# Shaping a nanobody against a fungal YABBY domain protein

Our target is a YABBY protein C-terminal domain-containing protein from Agaricomycetes: MAPTTTTKAATQKPAKKTKSTGGGGRKKLTPFNKFMQTEMQRLKEDEPDLQHKERFKLATANWKHAPENPKKVA

Our starting binder is a nanobody: QVQLVESGGGLVQAGGSLRLSCAASGFTSSIKGTAWFRRAPGKEREFVAAIYFLGDVEFYTDSVKGRFTISRDHAKNTVSLQMNSLRPEDTAVYYCATKVYRTRYSYWGQGTRVTVSA

Structure prediction before any mutation:
């Protein structure tokens, strides 16, 4: 999945200069990882008929069109 | 604002095929995806297949993979479910349903009956 330099508890911006802690502290997620976190939560609520792996497939397809994606397709 | 009408149901022998159609009318440009569900007598409604229009992403429940194919004809505002190698266990009323703006299925058809005899 996305790189996880897991850190402290709270999401922090701007992540590159912040301390990175694995699981305890939170580094700033990449735009993809942040999108996927939020999108997977949304799909769990909105797509109860899909299995987890299917929600992931849909989420990655949605990333291709997400405004957060610098390489988004229209 | 979206109306859905299913068609194509009927009686068919096991091993046979049917093609269901879901015709959409009204505010169809807002539709983001379409799914088929089915309800067998005495059972809860269950998911069968879906197509999400952004990227034409398809999903199928395990029991129908390789036998059913969902497809879309945007020009006719129609989504179809090709059902091959039918089994008696596929006997149910089949409903189509649509999503608008990434919400849960907001509009449902009245259903079309499929009966698969042994």
């Amino acid at each position: 999945m996305a790189p996880t330099t897991t850190t402290k508890a709270a999401t922090q911006k701007p992540a590159k200069k912040t301390k990175s802690t694995g699981g305890g502290g939170r580094k700033k997620l990449t735009p993809f990882n942040k999108f996927m976190q939020t999108e997977m939560q949304r799909l769990k609520e909105d797509e109860p008929d899909l299995q987890h792996k299917e929600r992931f497939k849909l989420a990655t397809a949605n990333w291709k069109h997400a405004p957060e994606n610098p390489k988004k397709v229209a | 604002q979206v109306q859905l009408v299913e068609s194509g149901g009927g009686l068919v022998q096991a091993g046979g095929s049917l093609r269901l159609s879901c015709a959409a009318s009204g505010f169809t440009s807002s539709i983001k995806g379409t799914a088929w569900f089915r309800r067998a007598p005495g059972k809860e409604r269950e998911f069968v297949a879906a197509i999400y229009f952004l990227g034409d992403v398809e999903f199928y429940t395990d029991s129908v993979k390789g036998r059913f194919t969902i497809s879309r004809d945007h020009a006719k505002n129609t989504v179809s479910l090709q059902m091959n190698s039918l089994r008696p266990e596929d006997t149910a009323v089949y409903y189509c349903a649509t999503k608008v703006y990434r919400t849960r299925y907001s509009y449902w058809g009245q259903g079309t009956r499929v009966t698969v005899s042994a």

The site spans two helical stretches of the target and the loop between them. Arg42 leads into an acidic patch of Glu45, Asp46, Glu47 and Asp49. Leu50, Leu58 and Ala61 offer nonpolar surface, with Lys64 and His65 beyond.

Every structure and outcome here is a computed prediction, and none has been measured. We number residues sequentially along each chain, without an antibody scheme, and take the starting binder as our first running best.

## 1. Phe59→Tyr + Arg104→Lys

In the binder's CDR2 loop, Phe59 nestles against target Leu50, Glu54, Lys57 and Leu58. Arg104, in CDR3, just grazes target Glu45.

The pair is expected to reduce affinity sharply, so we drop it. No reliable pose emerges. Burying a tyrosine hydroxyl may be costly, but we cannot separate the two mutations.

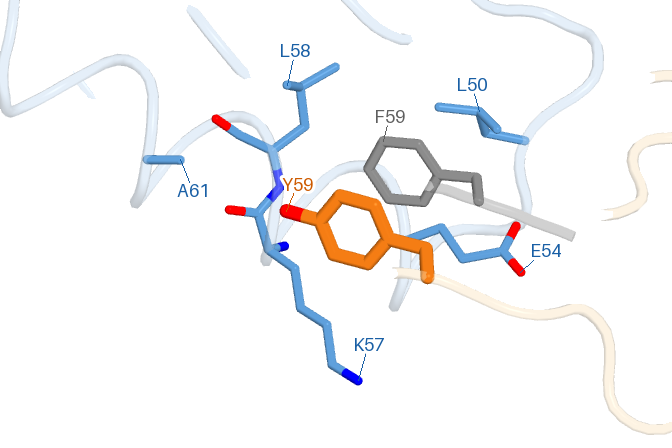
Phe59→Tyr, with the old side chain gray, the new one orange, and target Leu50, Glu54, Lys57 and Leu58 blue. Only one of the repeated predictions is pictured each time, with dashes for its possible hydrogen bonds; the text goes by what most predictions agree on, which may be fewer bonds.

## 2. Arg102→Asp

Arg102 of CDR3 lies against target Arg42, putting like charges side by side. What does reversing ours do?

Predicted affinity hardly moves, and we keep arginine. Aspartate does form a salt bridge with Arg42, but the cost of shedding water may offset the attraction.

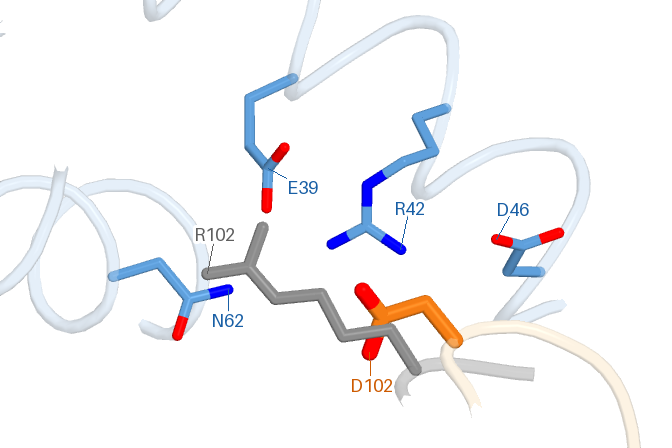
Arg102→Asp with target Glu39, Arg42, Asp46 and Asn62.

## 3. Leu54→Val

Back in CDR2, Leu54 rests on target His65.

Valine is predicted to destabilize the complex, so leucine stays. With no dependable pose, we can only suppose that the shorter side chain gives up a contact that this version of the loop needs.

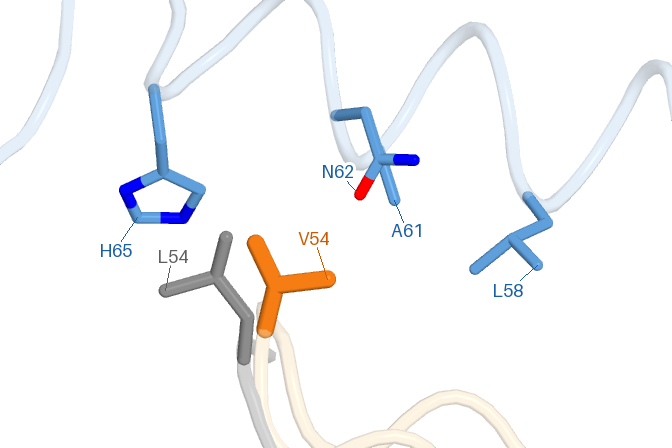
Leu54→Val with target Leu58, Ala61, Asn62 and His65.

## 4. Lys99→Arg

Lys99 in CDR3 forms a salt bridge with target Glu47 and a hydrogen bond to the backbone of Asp46.

The modelled interaction gets weaker, and we retain lysine. The new contacts are uncertain. Since the charge is preserved, arginine's broader tip may be what fits poorly.

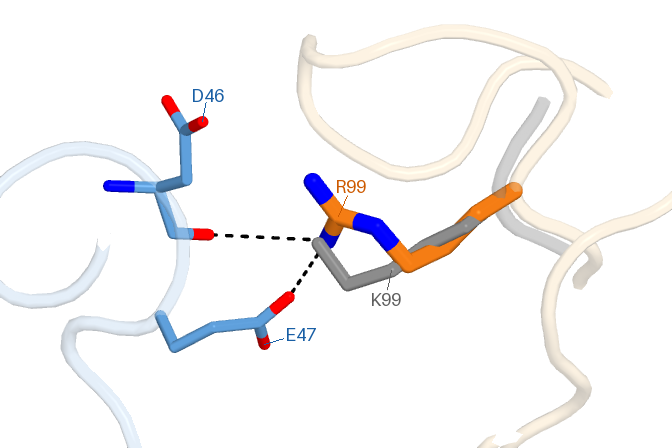
Lys99→Arg beside target Asp46 and Glu47.

## 5. Val57→Ala + Glu58→Gly

Both CDR2 residues meet target Lys57, Val57 through packing and Glu58 through a backbone hydrogen bond.

Trimming them is expected to hurt badly, and neither mutation is kept. The binder cannot be placed with confidence. Lost packing, a floppier backbone or both could be responsible.

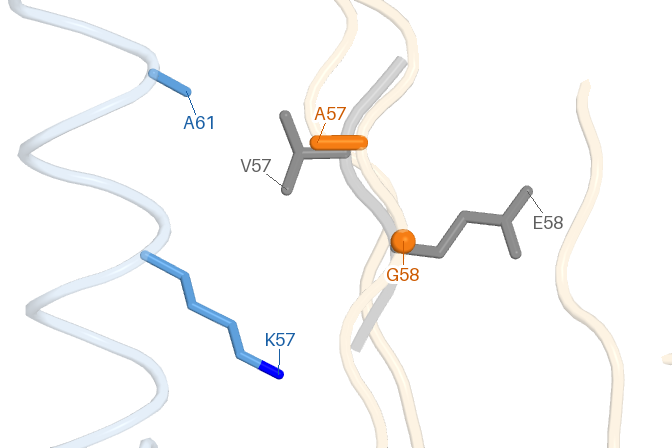
Val57→Ala + Glu58→Gly near target Lys57 and Ala61.

## 6. Arg102→Tyr

We return to the binder arginine facing target Arg42, this time with a neutral ring.

The modelled interaction is about as strong as before, so the running best stands. Tyrosine still leans on Arg42, without the repulsion, suggesting that the like charges cost little.

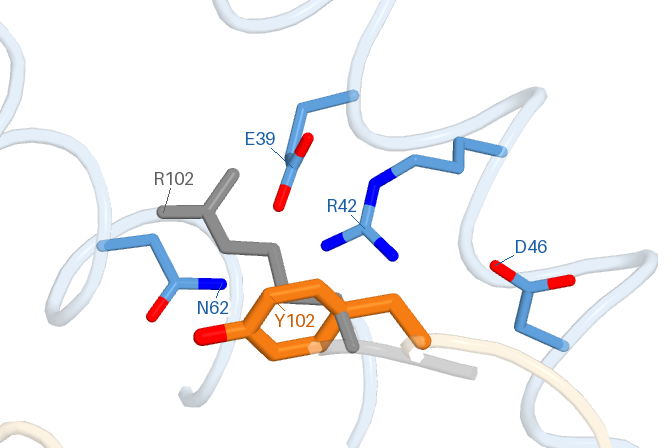
Arg102→Tyr with target Glu39, Arg42, Asp46 and Asn62.

## 7. Gly55→Glu

Gly55 in CDR2 has no side chain and no lasting contact with the target.

Glutamate is expected to enhance affinity, giving us a new running best. It packs against target Ala61 and hydrogen-bonds to His65. That added reach apparently outweighs losing the backbone hydrogen bond between binder Glu58 and target Lys57.

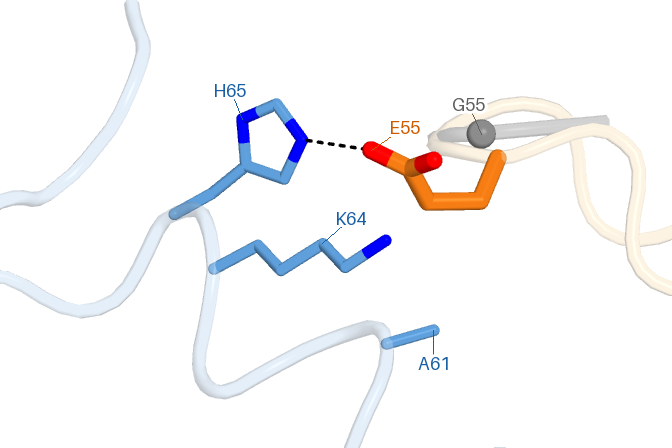
Gly55→Glu beside target Ala61, Lys64 and His65.

## 8. Arg102→Glu

With Glu55 in place, binder Arg102 still sits against target Arg42.

Swapping in glutamate is expected neither to help nor to hurt, and arginine remains. The new side chain finds no steady partner, so touching Arg42 from here seems dispensable.

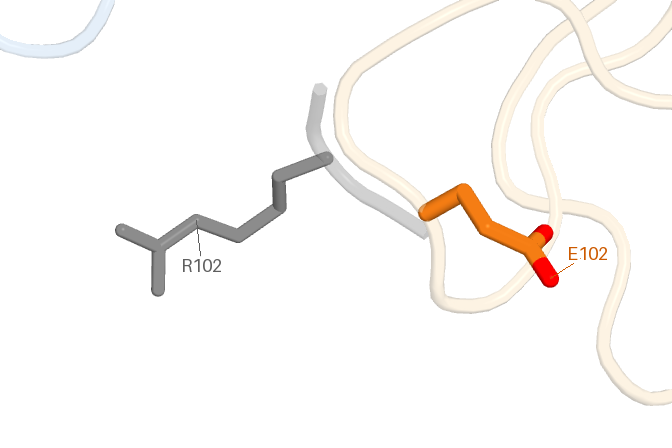
Arg102→Glu, with the old binder laid onto the new pose.

## 9. Phe53→Arg + Leu54→Val

In CDR2, Phe53 makes no consistent target contact, while Leu54 touches target His65.

Together these mutations are predicted to stabilize the complex, and both join the running best. Val54 now meets target Ala61, while Arg53 has no regular partner.

Recall that valine alone was expected to hurt. Its neighbours Arg53 and Glu55 are both new since then, so it may suit the altered loop, or Arg53 may supply a benefit that the contacts don't show.

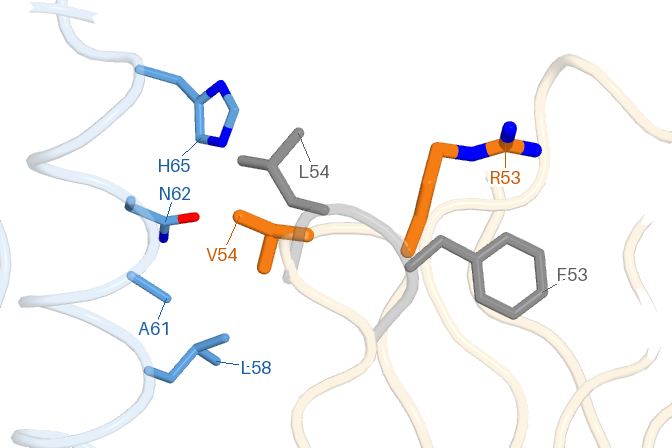
Phe53→Arg + Leu54→Val with target Leu58, Ala61, Asn62 and His65.

## 10. Val100→Gly

Val100 sits in CDR3 without steadily engaging the target.

With glycine, the modelled interaction gets stronger, and we carry it forward. Gly100 makes no lasting contact either, but its surroundings shift. Binder Tyr101 gains a backbone hydrogen bond to target Arg42, while binder Lys99 and Val54 gain packing on Glu47 and Asn62, respectively. Binder Lys99 and Thr103 loosen their hold on target Asp46. Glycine's flexibility probably lets the loop settle differently.

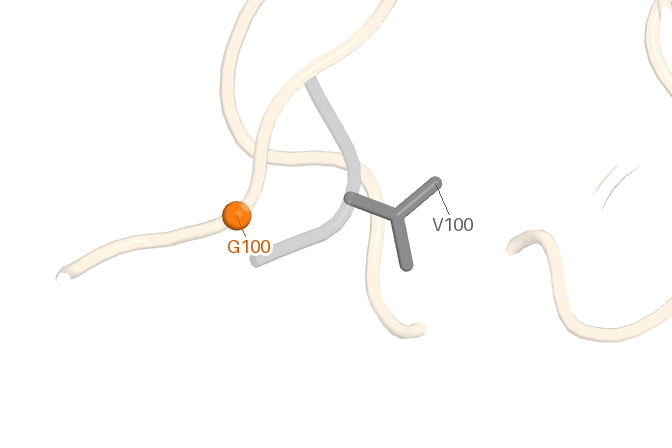
Val100→Gly in the binder.

## 11. Glu55→Asp

By now binder Glu55 forms a salt bridge with target Lys64 alongside its hydrogen bond to His65.

Shortening it leaves predicted affinity essentially level, so we keep glutamate. Aspartate preserves both interactions and packs against His65, although binder Val54 slips off target Asn62. Either acid seems able to serve.

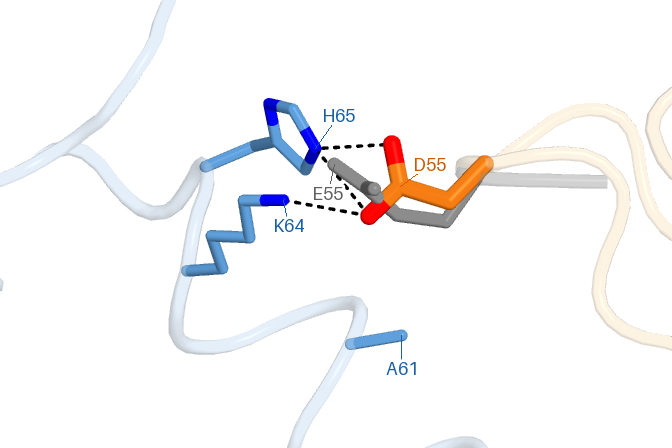
Glu55→Asp beside target Ala61, Lys64 and His65.

## 12. Tyr52→Lys

Tyr52 in CDR2 hydrogen-bonds to target Glu47 and lies against both it and Leu58.

The complex is predicted to be about equally stable, and tyrosine stays. Lysine appears to cover both jobs, forming a salt bridge with Glu47 while still packing against Leu58.

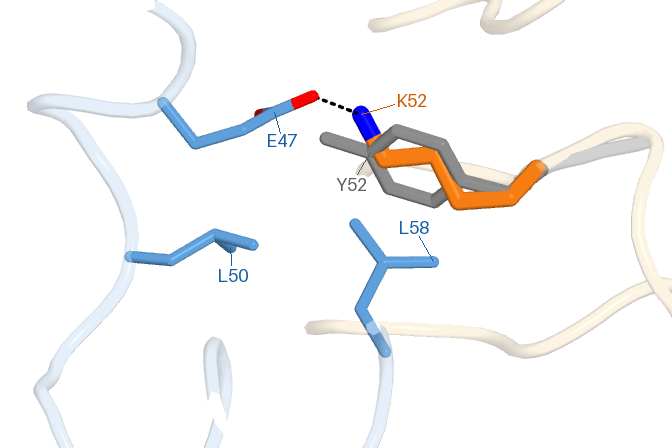
Tyr52→Lys with target Glu47, Leu50 and Leu58.

## 13. Arg102→Gly

Now we remove the binder's Arg102 side chain, which rests against target Arg42.

This is expected to reduce affinity, and the running best holds. Glycine has no stable contact. Binder Tyr101 also loses Arg42, and Lys99 and Thr103 return to target Asp46. Since glutamate gave up the direct contact without penalty, the likelier problem is excess flexibility so near Gly100.

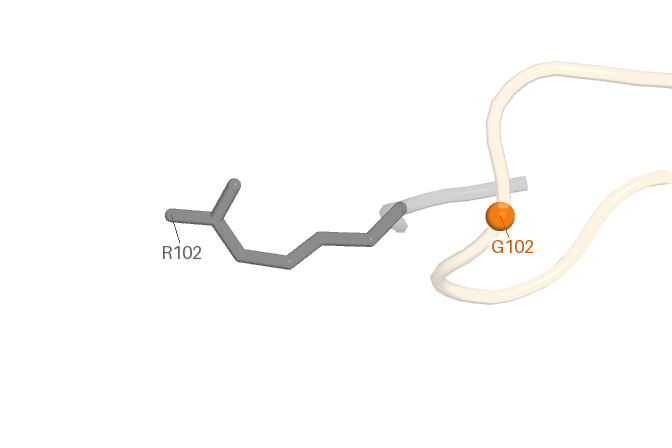
Arg102→Gly, with the old binder superimposed on the new pose.

## 14. Tyr101→His + Arg104→Ser

In CDR3, Tyr101 holds target Arg42 through packing and a backbone hydrogen bond. Arg104 now forms a salt bridge with target Glu45, hydrogen-bonds to its backbone, and touches Asp46 and Pro48.

The modelled interaction weakens, so we discard the pair. Neither smaller residue keeps a steady contact, and binder Val54 and Lys99 lose packing too. Either mutation could account for the decline.

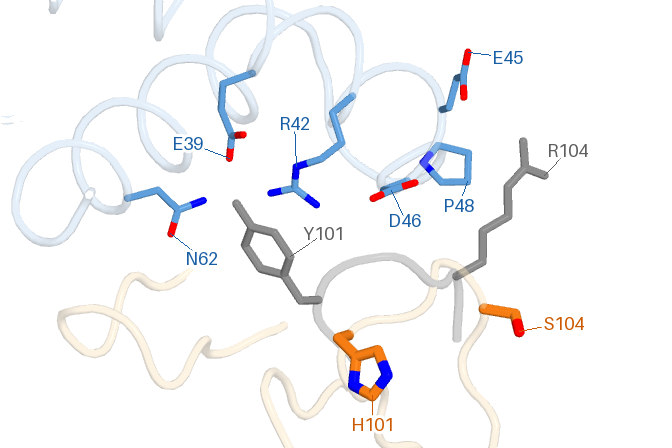
Tyr101→His + Arg104→Ser with target Arg42, Glu45, Asp46 and Pro48.

## 15. Phe59→Lys

Binder Phe59 still sits among target Leu50, Glu54, Lys57 and Leu58.

Lysine is predicted to destabilize the complex severely, and we keep the ring. There is no trustworthy pose to inspect. A charge probably sits poorly against those leucines, and a preference for nonpolar packing would also fit the earlier design containing Tyr59.

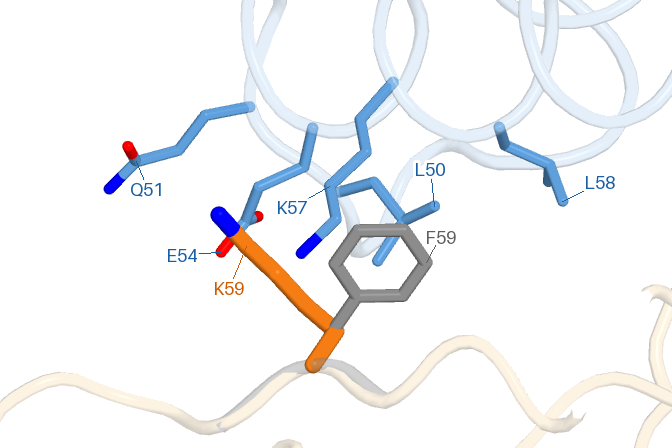
Phe59→Lys laid onto the earlier design's pose, with target Leu50, Glu54, Lys57 and Leu58.

## 16. Thr103→Phe

Thr103 in CDR3 only brushes target Asp46.

Phenylalanine is expected to hurt, so threonine stays. The ring makes similarly slight contact, while binder Tyr101 loses target Arg42 and binder Val54 loses Asn62. Its bulk may disturb how the loops sit.

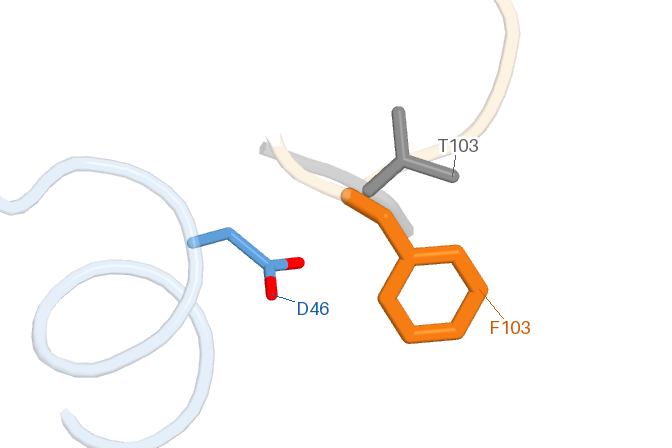
Thr103→Phe beside target Asp46.

## What this target wants

The best overall is design 10, carrying Phe53→Arg + Leu54→Val + Gly55→Glu + Val100→Gly. Its interface is confidently modelled, and its predicted binding is far stronger than at the start.

Here is its sequence: QVQLVESGGGLVQAGGSLRLSCAASGFTSSIKGTAWFRRAPGKEREFVAAIYRVEDVEFYTDSVKGRFTISRDHAKNTVSLQMNSLRPEDTAVYYCATKGYRTRYSYWGQGTRVTVSA

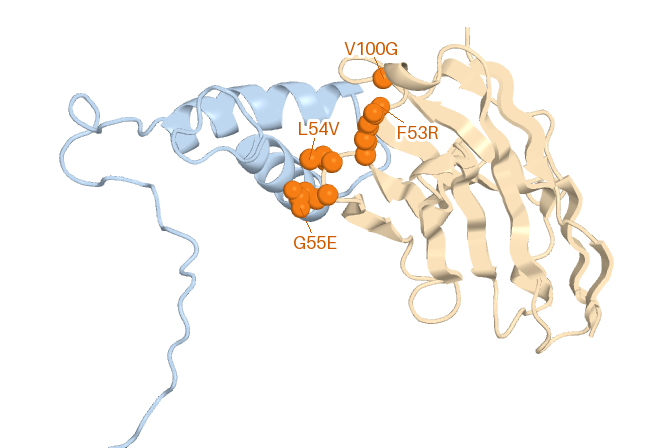
The final complex, with the target pale blue, the binder pale orange and side chains that differ from the start as orange spheres.

The predictions favor a nonpolar ring at binder position 59, against target Leu50 and Leu58. Around it, binder Val57 meets target Lys57, and the untested framework residues Phe37 and Phe47 rest on Asp49. Position 55 favors an acid facing target Lys64 and His65, while 52 accepts tyrosine or lysine spanning Glu47 and Leu58. Valine at 54 is supported only alongside Arg53 and an acid at 55.

In CDR3, the models favor Lys99 against target Glu47, glycine at 100, and keeping Tyr101 and Arg104 together against target Arg42 and Glu45. Charge at 102 seems to matter little. They argue against arginine at 99, glycine at 102, a bulky ring at 103, trimming 57 and 58 together, and putting lysine in place of Phe59.